Interviewer: How does a nanobody grip a patch where greasy side chains lie among polar and charged ones? The target is a molluscan protein containing a cytosolic fatty-acid binding domain.

Its sequence is: MAEKFVGHWKLEKSDNFDEYMKSMGVNVILRKVGNSITNYEEIRVDGDNWEIYITSTFKNQTLKFKLGEEIDETTMDGRKCKSTFTFEDNKLIQIQKGIKSGECDSHMARHIEGDDTLICTFRNIQKDIATVRTFKRYTP

The starting nanobody is: QVQLQESGGGLVQAGGSLRLSCAASGNSEDLLVLGWYRQAPGKEREFVAAILRTGKTFYADSVKGRFTISRDNAKNTVYLQMNSLKPEDTAVYYCASGIGEYWGQGTQVTVSS

Predicted starting complex, target first:
């Protein structure tokens, strides 16, 4: 149910995130930053319209989208991408397509376990290298 | 769009110290994270240190405790204080912006035994 995504989420752990970022062409400076900072996500849902507010000590990002509608996205590491979000089998699925020649695409799945755990599974489509990032619900 | 200019390299005896400087210019987003790489002849470019605008620092294990990165946000200048230098620290040191992958021309550091 999409309403289970609504709320405030704090990153608890990441598995294989450095290898995922490296596979996506993220340089070592930005990987050091990414591996070391805590991320927060605030998710809001209104029908097919979603907002994800991503905050950290490094950089903030806001994703506003309608399910099925492609948007332009600039990633935290500066890659320009085209992203389309769908909601399937109680998962929010993002297909993030690189724009520049040689850039990889990412399949980014978010699902809820229980009422308090948000699991983000991000996979480099071309290289089949994935990360799992676990967030916990919190009260700000 | 980002310009990076290193200075402070030179020849130093083992056990000595050098301080590298990097003058940076560009839009504020491209300067959020600045750092240093080094490259010795015949070797791949190696991460040395990085610093966020907030002051948070990151170091390669090979330089922890010997090198200190700092920045002056008002001057857009990044510094690398290198103490207890070893011959294996000999390399060209490059200032870099992490966002947008901008690089300076490099400054040579040579550590003699």
């Amino acid at each position: 149910m999409a309403e289970k995504f609504v709320g405030h989420w704090k990153l608890e752990k990441s598995d294989n995130f450095d290898e995922y970022m490296k596979s996506m062409g993220v340089n070592v400076i930005l990987r050091k930053v990414g591996n070391s900072i805590t991320n927060y996500e605030e998710i809001r849902v209104d029908g097919d319209n979603w907002e994800i507010y991503i905050t950290s000590t490094f950089k903030n990002q806001t994703l506003k989208f309608k399910l099925g509608e492609e948007i332009d996205e600039t990633t935290m590491d500066g890659r320009k991408c085209k992203s389309t979000f769908t909601f399937e089998d109680n998962k929010l699925i993002q297909i993030q397509k690189g724009i520049k020649s040689g850039e990889c695409d990412s399949h980014m799945a978010r699902h809820i376990e229980g009422d308090d755990t948000l699991i983000c599974t991000f996979r480099n489509i071309q290289k089949d290298i994935a990360t799992v990032r676990t967030f916990k619900r919190y009260t700000p | 769009q980002v310009q990076l200019q290193e200075s402070g390299g030179g020849l130093v005896q083992a056990g000595g110290s050098l301080r590298l400087s990097c003058a940076a210019s560009g839009n504020s987003e491209d300067l959020l994270v600045l750092g240093w790489y080094r490259q010795a002849p015949g070797k791949e470019r190696e991460f040395v240190a990085a610093i966020l605008r907030t002051g948070k620092t990151f170091y390669a294990d090979s330089v922890k405790g010997r090198f200190t990165i700092s920045r002056d946000n008002a001057k857009n200048t990044v510094y690398l204080q290198m103490n207890s230098l070893k011959p294996e620290d000999t390399a060209v040191y490059y200032c870099a912006s992490g966002i947008g992958e901008y690089w300076g021309q490099g400054t040579q550091v040579t550590v003699s035994s």

Designer: It has to cover the greasy groups while leaving the polar ones partners or water. Here the target presents helical V28, I29, L30, K32, V33 and S36, with N27, F58 and K59 in loops. All structures and binding outcomes here are computed estimates, and none has been measured. Numbering runs sequentially along each chain, without an antibody scheme.

Interviewer: Is the binder predicted to bind better with L52->Y, in CDR2?

Designer: No, far worse. The leucine rests against target V33 and F58, and with tyrosine no reliable complex emerges. A longer, rigid ring may not fit there.

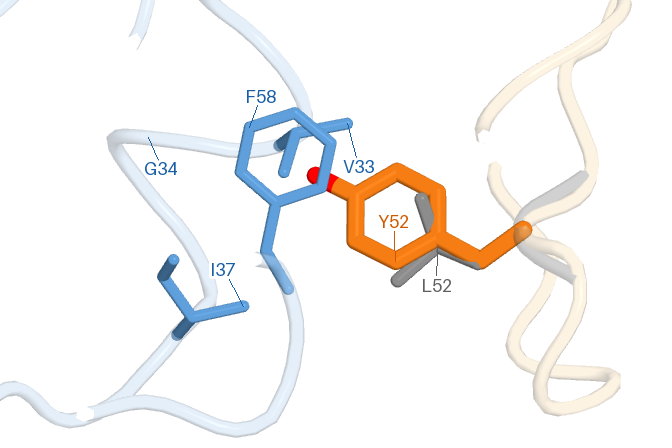
L52->Y laid onto the earlier design's pose near target V33, G34, I37 and F58, with the old side chain gray, the new orange and target residues blue. Only one of the repeated predictions is pictured each time, with dashes for its possible hydrogen bonds; the description keeps to bonds found in a majority of the models.

Interviewer: Would L52->P with F58->I, both in the binder's CDR2, change predicted binding?

Designer: Yes, it is far weaker, with no dependable pose. Binder F58 normally covers target K32, V33 and S36. Isoleucine offers less surface and proline constrains the backbone, but either could be responsible.

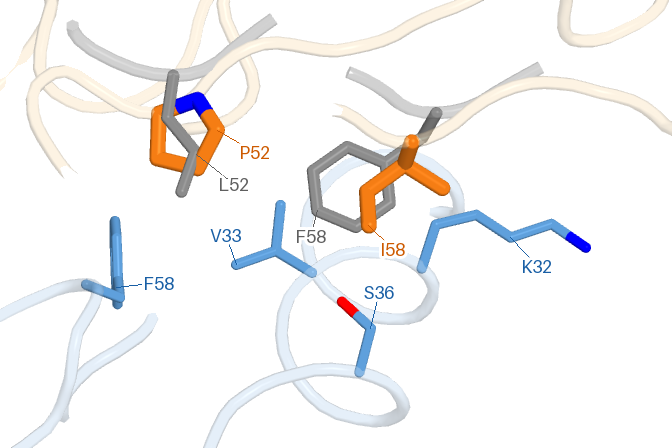
L52->P and F58->I beside target K32, V33, S36 and F58.

Interviewer: Is E101->Q, in CDR3, expected to be deleterious?

Designer: Yes, severely. The glutamate hydrogen-bonds to target N27, and the glutamine candidate cannot be placed with confidence. An amide could also make that bond, so the contacts don't explain this.

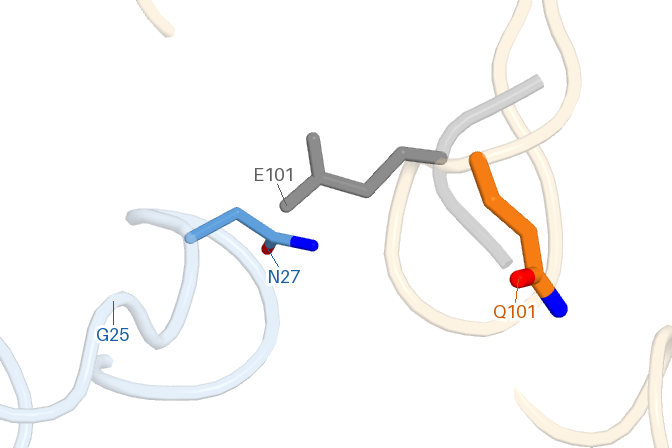
E101->Q near target G25 and N27.

Interviewer: Does G98->Y, also in CDR3, improve predicted binding?

Designer: No, it is worse. The backbone hydrogen bond to target N27 survives, and the ring reaches target I29 and L30. However, binder V33 loses target I29, and framework Y37 loses target V28 and I29. The ring seems to displace its neighbours.

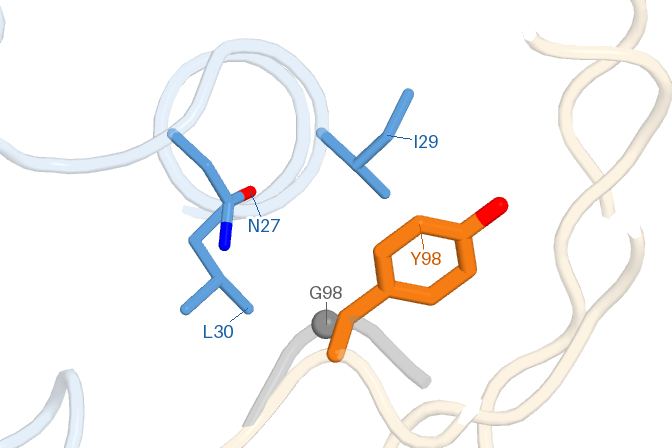
G98->Y beside target N27, I29 and L30.

Interviewer: Would K56->R in CDR2, together with G98->I, bind any differently?

Designer: Yes, far more weakly in the prediction. The lysine hydrogen-bonds to the backbone of target S36, and arginine still bonds to that residue. Isoleucine keeps the N27 bond and meets I29 and L30, but binder V33 and Y37 lose the same contacts as with tyrosine. That suggests crowding at 98, though arginine may contribute.

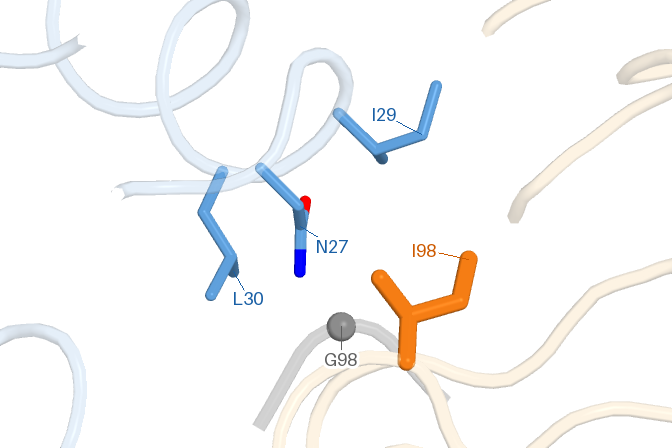
G98->I beside target N27, I29 and L30.

Interviewer: Is V33->L, in the binder's CDR1, deleterious?

Designer: Yes, it is predicted to be much worse. The valine lies against target I29 and F58, whereas leucine yields no trustworthy arrangement. There may be no room for another carbon.

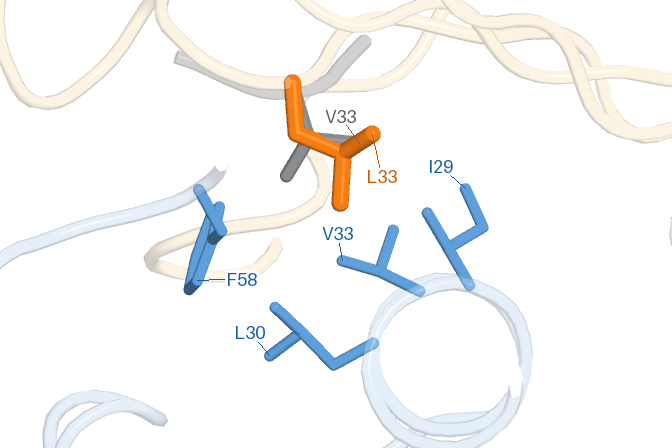
V33->L among target I29, L30, V33 and F58.

Interviewer: Does the binder do better with V33->I?

Designer: No, predicted binding is again far worse. Isoleucine keeps target I29 and F58 and adds target L30 and V33. Touching more residues need not mean fitting better, and I infer that this position is tight.

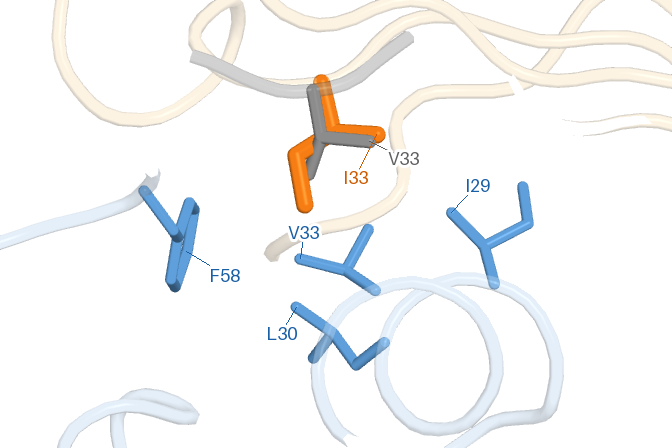
V33->I among target I29, L30, V33 and F58.

Interviewer: Would K56->I make a difference?

Designer: Yes, binding is predicted to be far weaker, and the pose becomes uncertain. Isoleucine's side chain cannot replace lysine's hydrogen bond to the target S36 backbone, so this spot may prefer a polar residue.

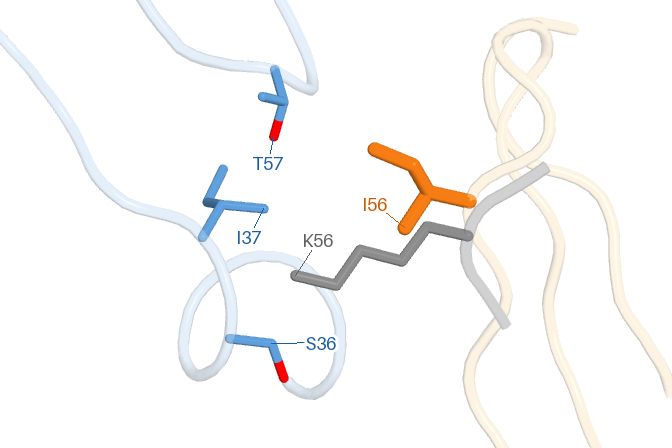
K56->I near target S36, I37 and T57.

Interviewer: Is the binder's F58->W deleterious?

Designer: No, it is predicted to be about neutral. Tryptophan still covers target K32, V33 and S36, adding hydrogen bonds to the K32 backbone and to S36. Meanwhile binder V33 loses target F58, L52 loses target V33, and K56 loses its backbone partner. Gains and losses seem to cancel, so the starting sequence remains the working design.

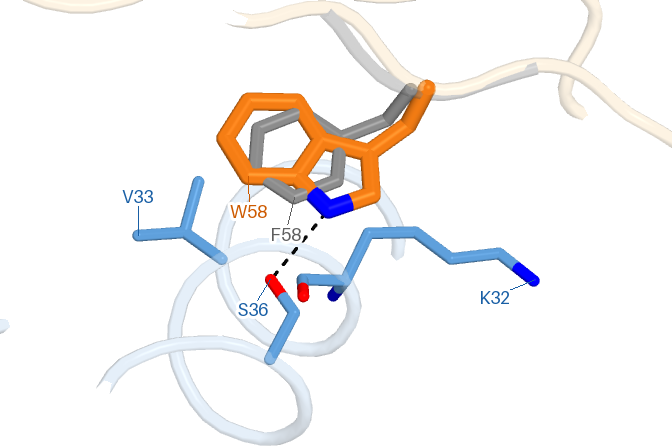
F58->W against target K32, V33 and S36.

Interviewer: Does the binder bind better with G98->A and E101->N?

Designer: Yes, the prediction is better, and this becomes the working design. Both positions keep their hydrogen bonds to target N27, and alanine's methyl meets target I29 and L30. Binder V33 trades target I29 for L30, K56 gains a bond to target S36, and L52 loses target F58. A methyl may fill space without dislodging Y37, but neither substitution appears alone, so the credit belongs to the pair.

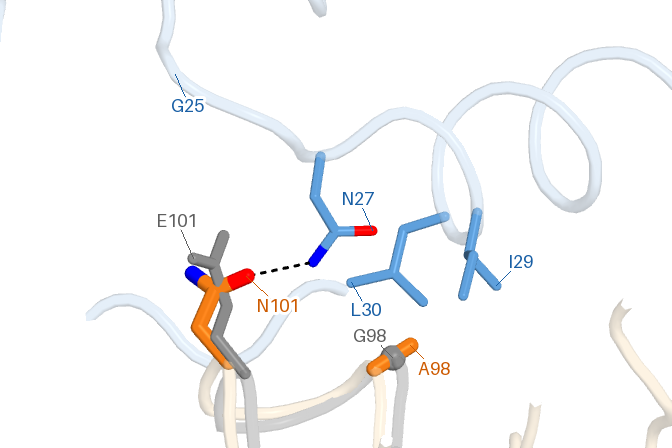
G98->A and E101->N near target G25, N27, I29 and L30.

Interviewer: From there, would A98->Q change binding?

Designer: Yes, it is computed to be far weaker, with no credible docking. Glutamine puts a longer, polar side chain where the methyl meets greasy target I29 and L30, probably a mismatch in both size and chemistry.

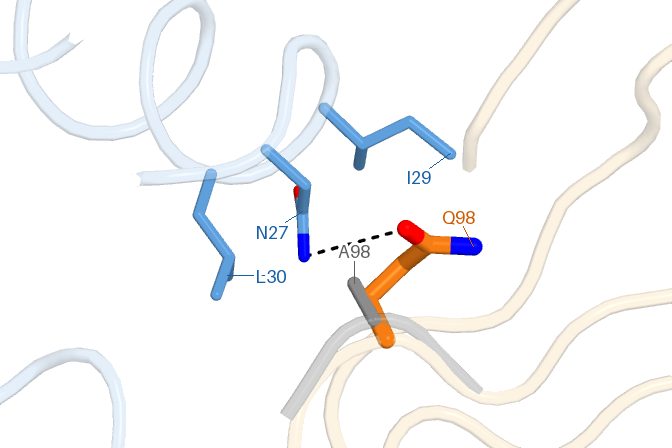
A98->Q beside target N27, I29 and L30.

Interviewer: Is the binder's V33->A deleterious?

Designer: No, it is predicted to be advantageous, and it joins the working design. Valine touches target L30 and F58, and alanine keeps only F58. Binder L52 regains target F58, and G100 forms a backbone-to-backbone hydrogen bond with target D77, although binder E29 loses its salt bridge to target K59. Less bulk may let the surrounding loops settle, which fits the leucine and isoleucine results.

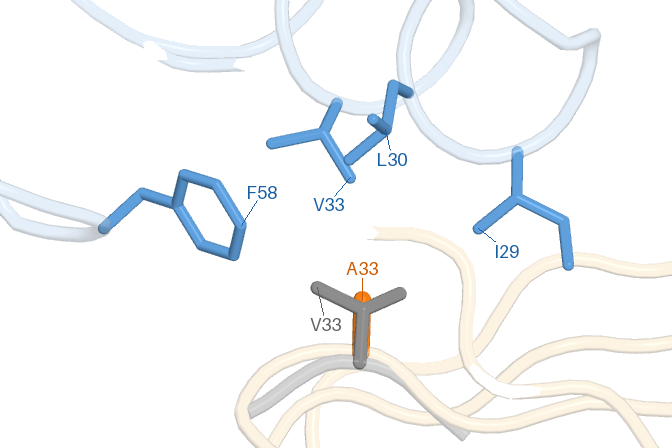
V33->A among target I29, L30, V33 and F58.

Interviewer: Does L52->Y paired with F58->S give better binding?

Designer: No, far worse by prediction. Tyrosine keeps target V33, touches I29 and bonds to its backbone, but loses target F58. Serine retains only K32 of the three target residues the phenylalanine covers. The E29 salt bridge returns, yet apparently cannot make up for the lost hydrophobic cover.

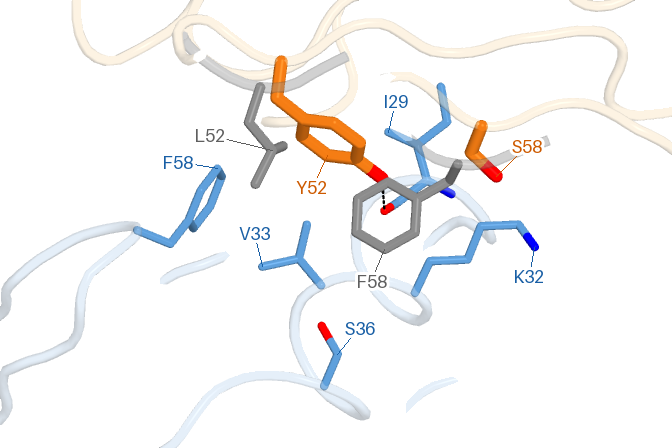
L52->Y and F58->S beside target I29, K32, V33, S36 and F58.

Interviewer: Would A33->Y with A98->L bind differently from the working design?

Designer: Yes, far more weakly in the model, which finds no convincing pose. These alanines face target F58 and target I29 and L30, respectively. Enlarging both probably overfills the interface, though their effects cannot be separated.

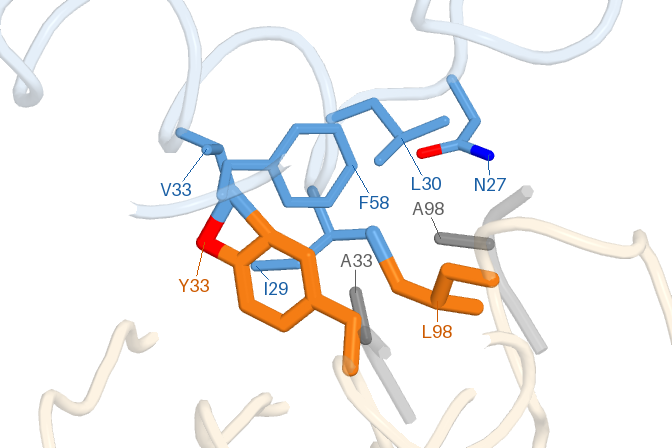
A33->Y and A98->L near target N27, I29, L30, V33 and F58.

Interviewer: Is A98->V with N101->F deleterious?

Designer: Yes, strongly so in the prediction, and the binder's placement is unresolved. Valine adds branching beside target I29 and L30, while phenylalanine cannot supply asparagine's side-chain bond to target N27. Either could explain it.

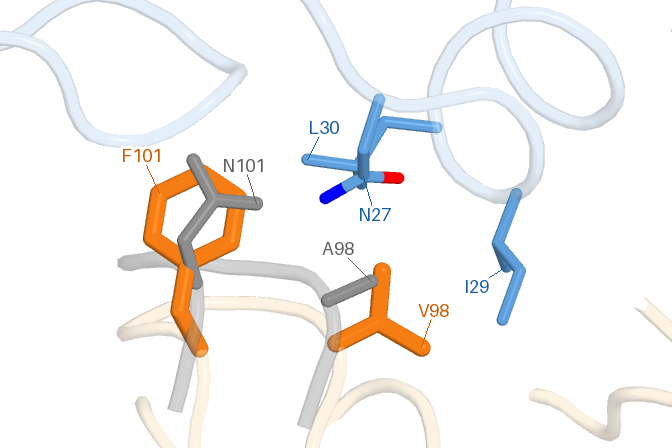
A98->V and N101->F near target N27, I29 and L30.

Interviewer: Is binding better with L32->M, in CDR1?

Designer: No, it is predicted to be worse. Methionine touches target F58 and K59 just as leucine does in the working design, but binder I99 loses target F58. Leucine's branched shape may organize this cluster better.

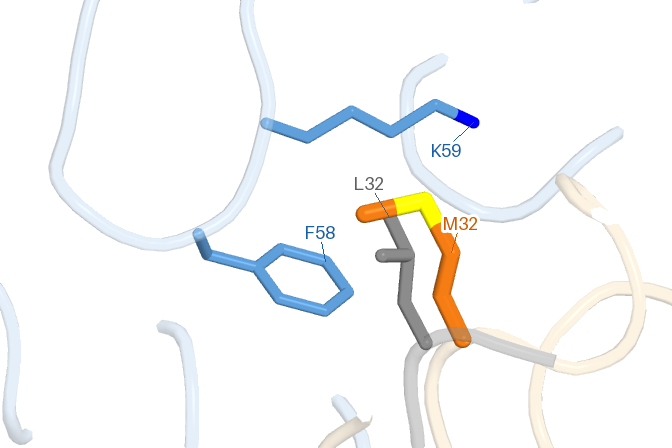
L32->M beside target F58 and K59.

Interviewer: Would L32->R alter binding?

Designer: Yes, it is expected to weaken it. Arginine keeps both contacts and adds a hydrogen bond to the backbone of target F58. Its positive charge near target K59 may cost something, and like methionine it is more flexible than leucine.

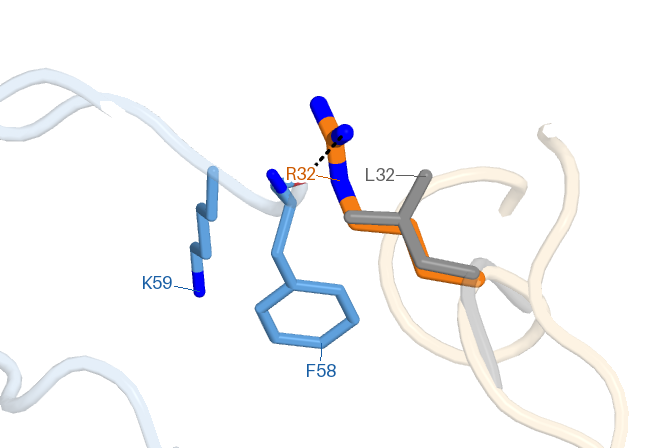
L32->R beside target F58 and K59.

Interviewer: Is A50->P, in CDR2, deleterious?

Designer: Yes, predicted binding is far worse. Proline still touches target I29, as alanine does, but binder Y37 loses target V28. Proline lacks a backbone NH and may distort the strand that supports this face.

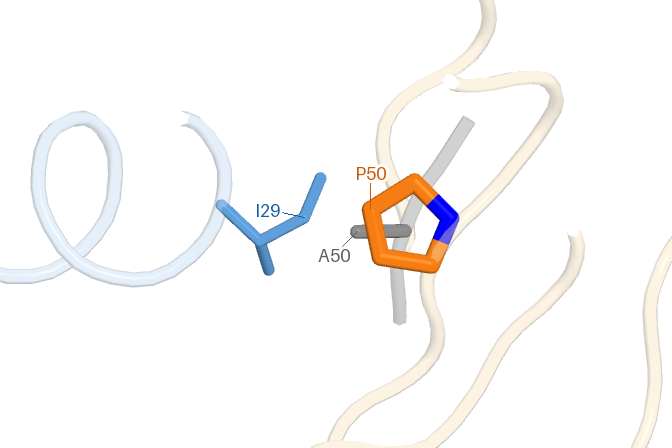
A50->P beside target I29.

Interviewer: Which design comes out best overall?

Designer: The one carrying V33->A, G98->A and E101->N. It is predicted to bind better than the start, with a confidently modelled interface.

Its sequence is: QVQLQESGGGLVQAGGSLRLSCAASGNSEDLLALGWYRQAPGKEREFVAAILRTGKTFYADSVKGRFTISRDNAKNTVYLQMNSLKPEDTAVYYCASAIGNYWGQGTQVTVSS

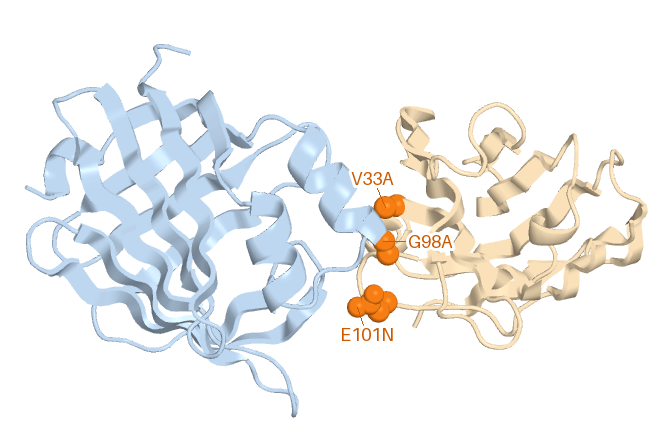
The final complex, with the target pale blue, the binder pale orange and side chains that differ from the start as orange spheres.

Interviewer: What does this target want from a binder?

Designer: The predictions favor a close hydrophobic fit with small residues at its centre. Binder Y37 and F47 cover target V28 and I29, with A50 also against I29. Binder L32, A33, L52 and I99 gather around target F58, and leucine is the preferred residue among those tried at 32 and 52. Binder position 58 suits an aromatic, phenylalanine or tryptophan, over target K32, V33 and S36.

They also favor alanine at binder 33, and alanine at 98 paired with asparagine at 101. That pair hydrogen-bonds to target N27, while the binder's G100 backbone meets target D77. Lysine is best retained at 56. Avoid bulk at 33 and 98, proline at 50, and substitutions that add a contact while pushing their neighbours off the target.